# Redesigning a nanobody against an M67 metallopeptidase

The target, an M67 family metallopeptidase from a Gemmatimonadales bacterium: MTLRLPEELLGDIRRHGEGAYPAECCGILAGRVADAGVKEVARLGPAVNRRTDDPHRYLIAPDDLRRLERDLRLEGLEIVGYYHSHPDHPAVPSAFDTEHAWPWYSYLIVRVEQGRGLEAASWTLDDEQPLMRPESLEVLSEV

The starting nanobody: DVQLVESGGGLVQPGGSLRLSCAASESIFSGGPMAWYRQGPGEQRELVAVITSSGSTLYADSVKGRFTISRDNAKNMVYLLMSNLRPEDTAVYYCNRSRSGPWGQGTQVTVSS

Folding the sequences together gives this model.
């Protein structure tokens, strides 16, 4: 139950959130699933949120999503989660986030306070209860 | 127009097998995960298995090694192969991409001697 995220990619997510402020940014986390179900993020898929109250459901048109998934598969990658920003709110899932979360995926939330990217936290939907549980976030530095 | 149609349930003896099917509209099926849930008598609906569009899976501990989820993207179908069934697997089984509605009518699985 761990999301591993290179520091450079976390920085890119923060910059995306800063650029979208005061609106929410959103996008896809692409990577690999390692032993014990650890999700290793290798690439981002920034998105334009054209719909409403379910950003990960409506981020990408079906044809574009199929092409994205094919391209990811050719690189040995898959969608492992989603990210979005909380402008001027904590990096904690809202009731709306919880209601619309999909099982299995990681949901990374970045707080953007007054246009400045701050803390990030990762969350997963509980298997039994309608609530989000904290997921361990390992930020990987360059060796 | 959202539609989810579960089928394949029935009465089976302990140790038996069943294969459940779910036909989902393209708007639900395309680009997202599919999951099986179940609801036993007097119980809340619980997650059984998940399959992502890329084929990654997750199983509830109670069914690991006995149940297999799969999907056929060409037919917009998701399946649950249930083996070595036990009386506690008795429930109405539902497919969906999340715990949020709408739900189909489900398919009843009854495991009894």
């Amino acid at each position: 139950m761990t999301l591993r995220l290179p520091e450079e990619l976390l920085g890119d997510i923060r910059r995306h959130g800063e650029g979208a402020y005061p609106a929410e940014c959103c996008g896809i986390l692409a990577g690999r699933v390692a032993d014990a179900g650890v999700k290793e993020v290798a690439r981002l898929g920034p998105a334009v949120n054209r719909r409403t109250d379910d950003p990960h459901r409506y981020l990408i048109a079906p044809d574009d999503l199929r092409r994205l998934e094919r391209d990811l598969r050719l690189e040995g990658l898959e969608i492992v989660g989603y990210y979005h920003s909380h402008p001027d709110h904590p990096a904690v899932p809202s009731a709306f986030d919880t209601e619309h979360a999909w099982p299995w995926y990681s949901y990374l939330i970045v707080r953007v306070e007054q246009g400045r990217g701050l803390e990030a936290a990762s969350w997963t939907l509980d298997d039994e209860q309608p609530l989000m549980r904290p997921e361990s976030l390992e930020v990987l530095s360059e060796v | 127009d959202v539609q989810l149609v579960e089928s394949g349930g029935g009465l089976v003896q302990p140790g038996g097998s069943l294969r459940l099917s779910c036909a989902a509209s393209e708007s639900i099926f395309s680009g997202g995960p599919m999951a099986w849930y179940r609801q036993g008598p007097g119980e809340q609906r619980e997650l059984v298995a998940v399959i992502t569009s890329s084929g990654s899976t997750l199983y509830a501990d109670s069914v690991k090694g006995r149940f297999t989820i799969s999907r056929d993207n060409a037919k917009n179908m998701v399946y649950l192969l249930m083996s070595n069934l036990r009386p506690e697997d008795t429930a109405v089984y539902y497919c969906n991409r999340s715990r949020s509605g709408p739900w189909g009518q489900g398919t009843q699985v009854t495991v009894s001697s």

Residues are numbered sequentially along each chain, not by an antibody scheme. The site centered on a target loop running from Trp102 to Tyr105, with Arg66 and Glu69 on a nearby helix and further acidic residues at Glu78, Glu99 and Asp127. All structures and binding changes here were computed, not measured in the lab.

Candidate 1. With Val50Met and Ser98Met, binding was expected to decrease relative to the starting design. In the binder's CDR2, Val50 had rested against the target's Pro103, but methionine reached Trp104 instead. In CDR3, Met98 leaned on the target's Trp102, which serine had only grazed. Binder Thr52 also gained a hydrogen bond to target Glu78, so the contacts offered no clear explanation for the decline.

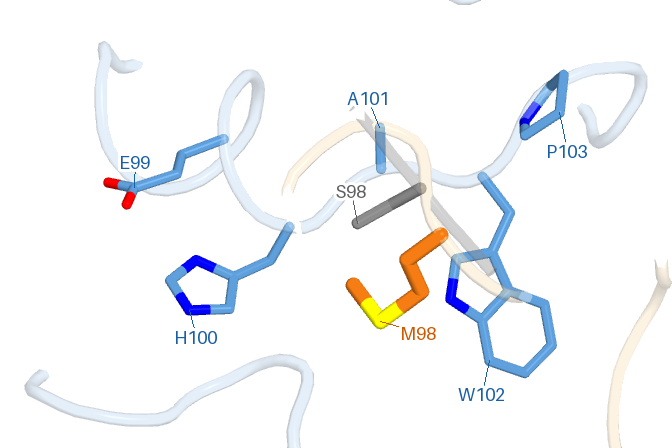
Ser98Met beside target residues Glu99 to Pro103, with the old side chain gray, the new one orange and the target's residues blue. Throughout, dashed lines are the polar contacts of just the one model drawn; the text counts only contacts that most of the models share.

Candidate 2. Predicted binding was badly impaired by Arg97Leu and Ser100His, both in CDR3. Arg97 had lain against the target's Trp102, a favorable arrangement for a cation and an aromatic ring, and Ser100 had hydrogen-bonded to the backbone of target Glu99. The variant could not be placed reliably, and either substitution might have been responsible.

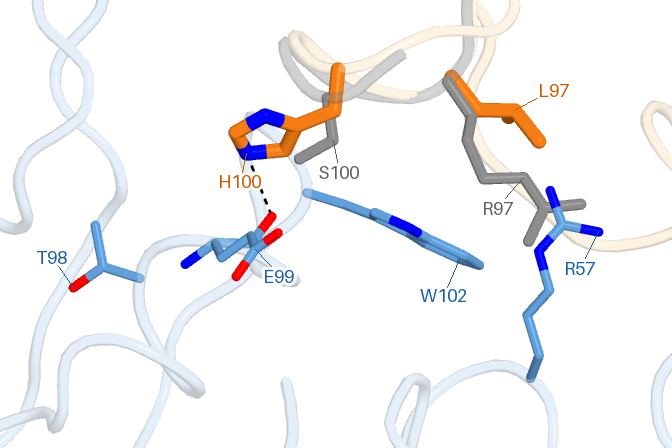
Arg97Leu and Ser100His with target Arg57, Thr98, Glu99 and Trp102.

Candidate 3. With Glu26Asp and Arg99Asp in place, the binder was predicted to underperform the starting design by a wide margin. Glu26 in CDR1 had formed a salt bridge with target Arg66, and Arg99 in CDR3 had bonded to the backbone of target Asp127. No dependable pose emerged. Shortening the first side chain may have strained the bridge, while the second substitution put negative charge near an acidic loop.

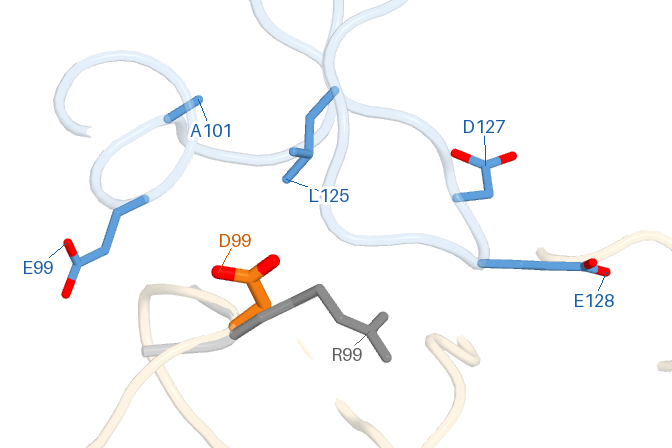
Arg99Asp, laid onto the earlier design's pose, near target Glu99, Leu125, Asp127 and Glu128.

Candidate 4. After Leu58Phe, the binder showed a predicted loss in affinity. Leu58 in CDR2 had sat against the target's Trp104. Two aromatic rings can pair well, but this variant's position was uncertain, and the larger, stiffer phenylalanine may not have fitted where leucine did.

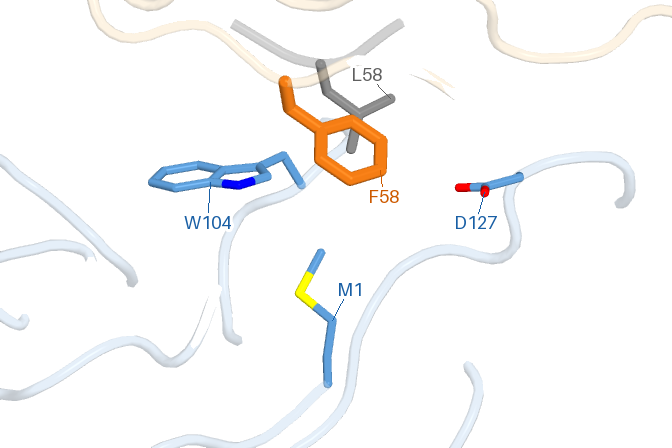
Leu58Phe with target Met1, Trp104 and Asp127.

Candidate 5. Together, Thr57Met and Ser100His decreased the computed affinity. Thr57 in CDR2 had only brushed the target's Trp104, whereas Ser100 had supplied the bond to the target's Glu99 backbone. The binding mode was again unresolved. Histidine at 100 had now appeared in two weaker variants, though never alone.

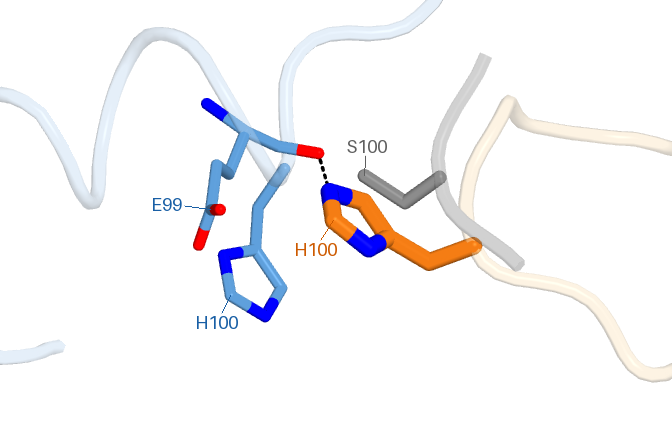
Ser100His beside target Glu99 and His100.

Candidate 6. The substitution was Gly31Ala, and the modelled hold on the target was neither tighter nor looser. Gly31 in CDR1 had been just within reach of the target's Leu65 and Trp102. Alanine's methyl group met target Pro62, a contact apparently too small to matter. The starting design remained the best so far.

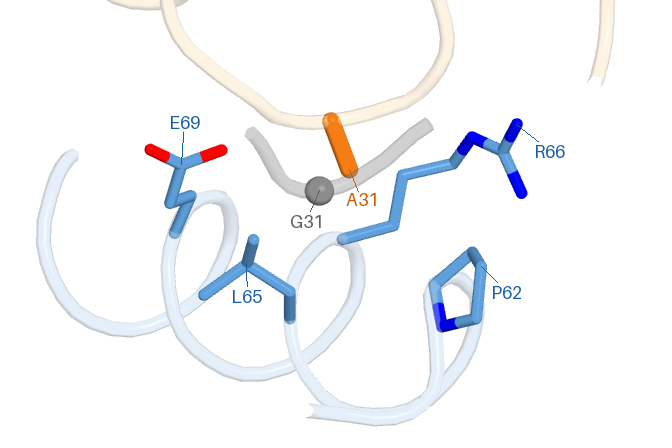
Gly31Ala with target Pro62, Leu65, Arg66 and Glu69.

Candidate 7. Once Thr57Tyr and Ser98Gly were introduced, binding was expected to increase, and both were carried forward in the new best design so far. Tyr57 only skimmed the target's Trp104, as threonine had, and Gly98 kept serine's faint contact with target Ala101, Trp102 and Pro103. The contacts did not explain the gain. Glycine may have let CDR3 settle more comfortably, but neither substitution was tested alone.

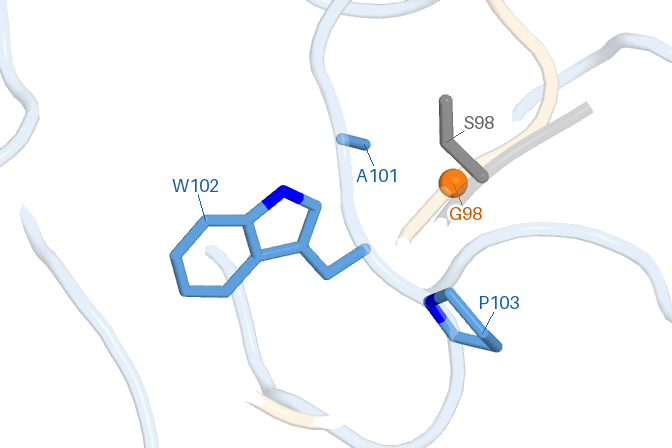
Ser98Gly beside target Ala101, Trp102 and Pro103.

Candidate 8. In predicted binding, the Gly32Phe variant was severely impaired relative to the best design so far. Gly32 in CDR1 had lightly touched the target's Leu65 and Trp102, and with phenylalanine there was no trustworthy pose. The ring may have lacked room, or the loop may have needed a backbone shape that glycine adopts more easily.

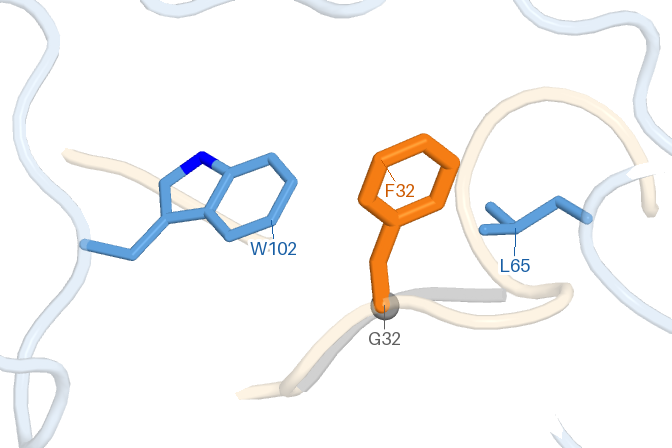
Gly32Phe with target Leu65 and Trp102.

Candidate 9. With Gly31Tyr in place, the binder was predicted to outperform the best design so far, and the substitution was kept. Glycine had made only glancing contact with the target's Leu65 and Glu69, but tyrosine nestled against Pro62, Leu65, Arg66 and Trp102. The backbones of binder Ser27 and Gly32 gained hydrogen bonds to target Arg66 and Glu69 respectively, while binder Ser54 lost its bond to target Glu78. The ring probably filled a space between helix and loop that alanine had been too small to span.

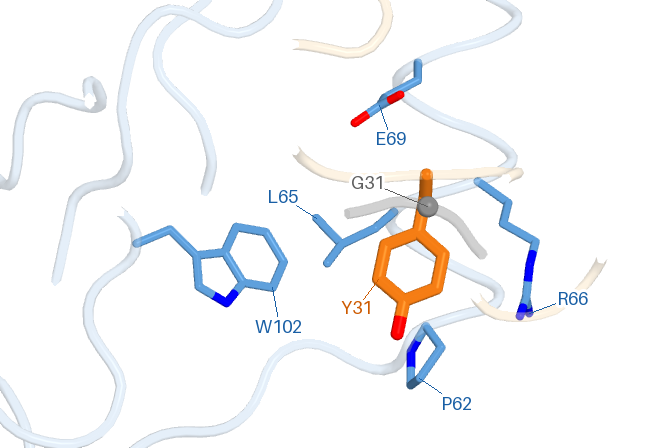
Gly31Tyr among target Pro62, Leu65, Arg66, Glu69 and Trp102.

Candidate 10. After Pro33Leu and Gly98Asp, predicted affinity fell far below that of the best design so far. In CDR1, Leu33 kept proline's contacts with the target's Trp102 and Tyr105 and added Pro103. Asp98 pressed against Trp102 and hydrogen-bonded to it, where glycine had hardly reached, but binder Ser100 lost its bond to target Glu99. The new contacts may not have repaid the cost of losing proline's rigidity or partly burying a charge.

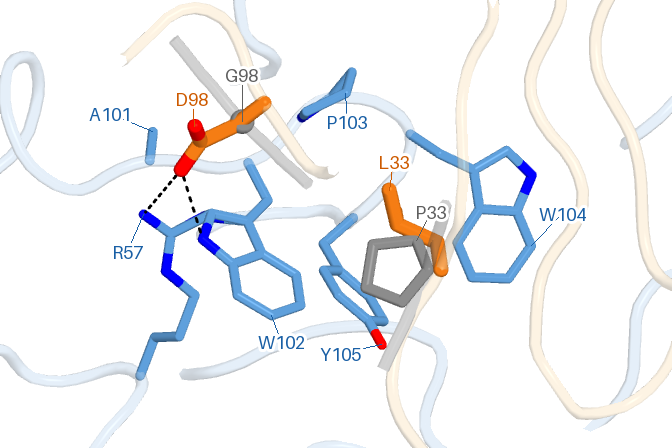
Pro33Leu and Gly98Asp with target Arg57 and Ala101 to Tyr105.

Candidate 11. Ser54Thr and Arg99Tyr lowered the binder's predicted affinity. In CDR2, Thr54 hydrogen-bonded to the target's Glu78, which serine had merely rested against. Arg99 by now lay against target Leu125 and Pro130; tyrosine kept those contacts, added Gln129 and bonded to the backbone from Asp126 to Gln129. Against these gains, binder Ser30 lost its hydrogen bond to target Arg66. That loss, or removing a positive charge beside an acidic loop, may have outweighed them.

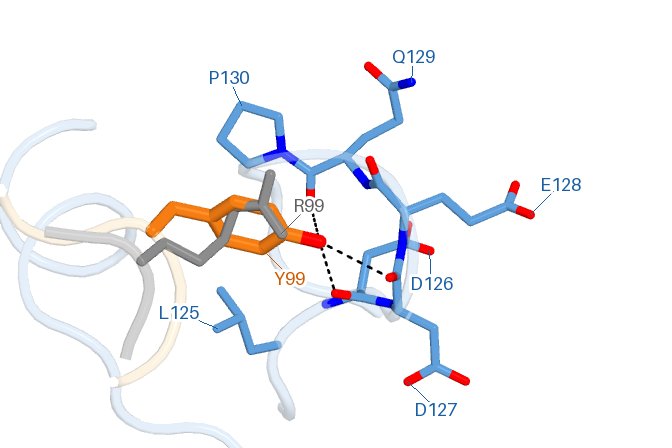
Arg99Tyr beside target residues Leu125 to Pro130.

Candidate 12. The substitutions were Tyr57Asn and Arg97Ser, and the modelled hold became much looser. Position 57 stayed at the fringe of the target's Trp104, while Ser97 replaced arginine's packing against target Trp102 with a hydrogen bond. In CDR1, Ser27 lost its backbone bond to target Arg66, Ser30 its packing against Arg66, and Tyr31 its contact with target Leu65. Arg97 may have helped seat the whole binder, although the loss of Tyr57 could also have mattered.

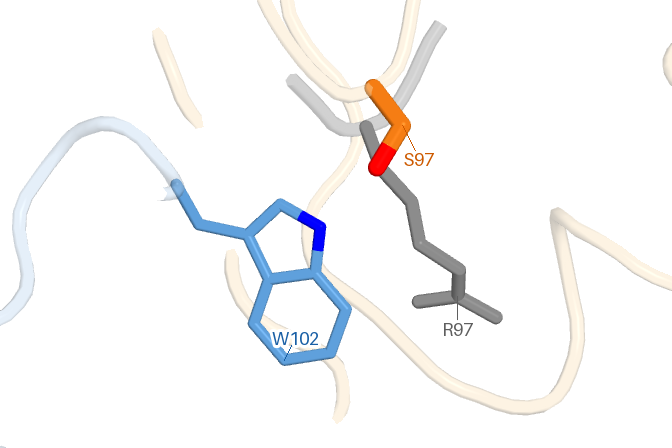
Arg97Ser beside target Trp102.

Candidate 13. With Ser30Asn and Ser56Phe, binding was expected to drop sharply relative to the best design so far. Ser30 had both touched and hydrogen-bonded to the target's Arg66, while Ser56 in CDR2 had bonded to target Glu78 and sat against Trp104. The variant's placement was unreliable. Phenylalanine has no hydroxyl to offer Glu78, and either larger side chain may have crowded its site.

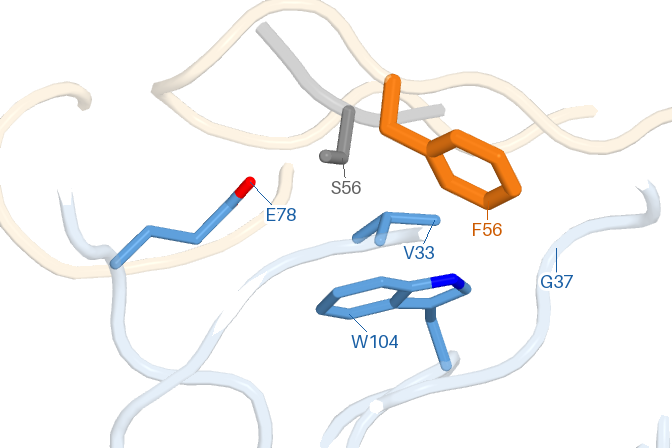
Ser56Phe with target Val33, Gly37, Glu78 and Trp104.

Candidate 14. Computed binding was greatly impaired in the variant carrying Gly32Val and Gly98Glu. Gly32 had bonded through its backbone to the target's Glu69, and Gly98 had lain just off target Ala101 to Pro103. No convincing pose was found. As in earlier candidates, the result suggested little tolerance for bulk at these positions, though it could not separate the two.

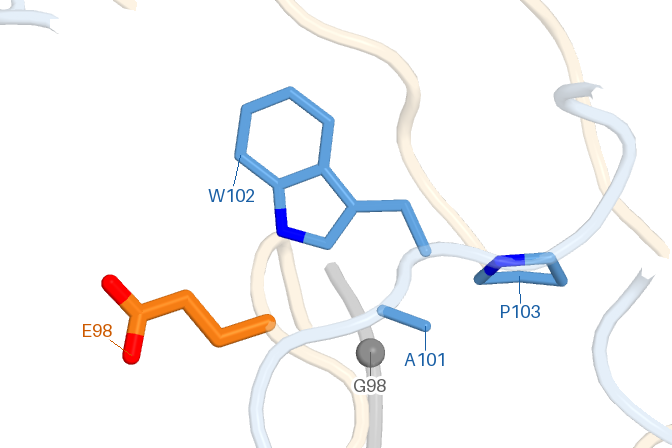
Gly98Glu, laid onto the earlier design's pose, beside target Ala101, Trp102 and Pro103.

Candidate 15. Carrying Val50Ile and Ser100Asn, the binder was predicted to underperform the best design so far. Ile50 still met the target's Pro103, and Asn100 still bonded to its Glu99 backbone. Elsewhere, binder Thr52 gained contact with target Tyr105, and binder Glu46 was no longer close to the like-charged target Glu128. However, Tyr31 lost contact with target Trp102, and framework Leu47 lost a backbone bond to target Asp127. The slightly larger side chains may have nudged the binder out of position.

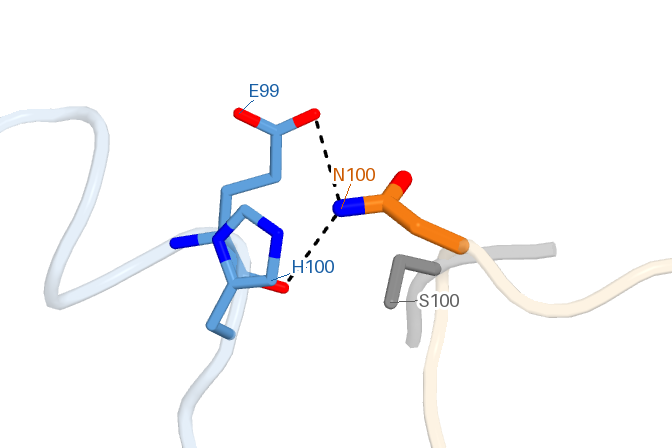
Ser100Asn beside target Glu99 and His100.

Candidate 16. After Ser30Pro, the binder showed a large predicted loss in affinity. Serine's packing and hydrogen bond with the target's Arg66 gave way to a faint contact with Glu69. The backbone bonds from binder Ser27 to Arg66 and Gly32 to Glu69 also vanished, although binder Ser54 regained its bond to target Glu78. Proline lacks a hydroxyl and constrains the backbone, so it probably pulled CDR1 away from the helix.

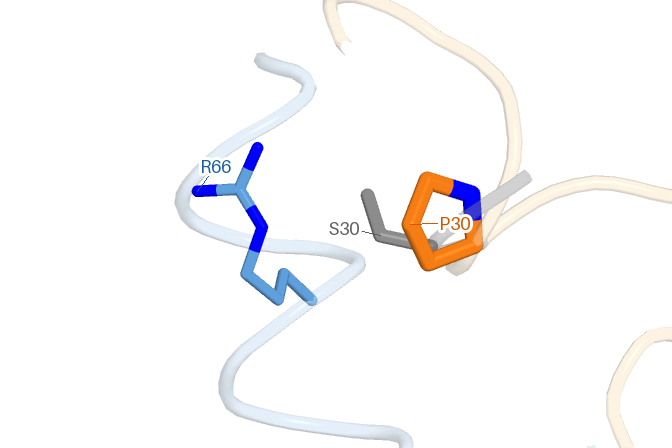
Ser30Pro beside target Arg66.

The best design overall was candidate 9, combining Gly31Tyr, Thr57Tyr and Ser98Gly. It was predicted to bind far better than the starting nanobody, with moderate confidence in the modelled interface.

Its sequence: DVQLVESGGGLVQPGGSLRLSCAASESIFSYGPMAWYRQGPGEQRELVAVITSSGSYLYADSVKGRFTISRDNAKNMVYLLMSNLRPEDTAVYYCNRGRSGPWGQGTQVTVSS

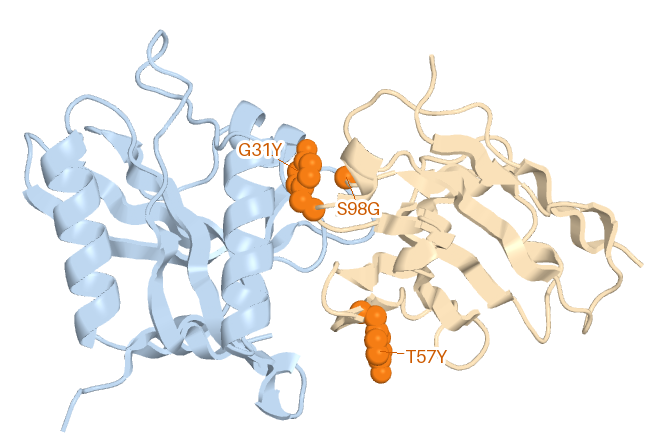
The final complex, with the target pale blue, the binder pale orange and the side chains that differ from the start as orange spheres.

For this target, the predictions favored a CDR1 fitted closely to the helix: tyrosine at binder position 31 against target Pro62, Leu65, Arg66 and Trp102, serine at 30 bonding to Arg66, and glycine at 32 with its backbone bonded to Glu69. Around the target's Trp102 to Tyr105, they favored keeping the binder's Pro33, Val50, Thr52, Leu58 and Arg97. Small hydroxyl-bearing residues suited the acidic rim, with binder Ser53 bonding to target Glu69, Ser56 to Glu78 and Ser100 to the Glu99 backbone. Arg99 was retained beside target Leu125 and Pro130, and Tyr57 and Gly98 were favored as a pair.

The clearest things to avoid were proline at binder position 30 and phenylalanine at 32 or 58, each tested alone. Paired substitutions argued more tentatively against acidic residues in CDR3, replacing either of its arginines, or enlarging positions 50, 56, 98 and 100. Extra contacts did not guarantee better predicted binding, especially when existing ones were lost elsewhere.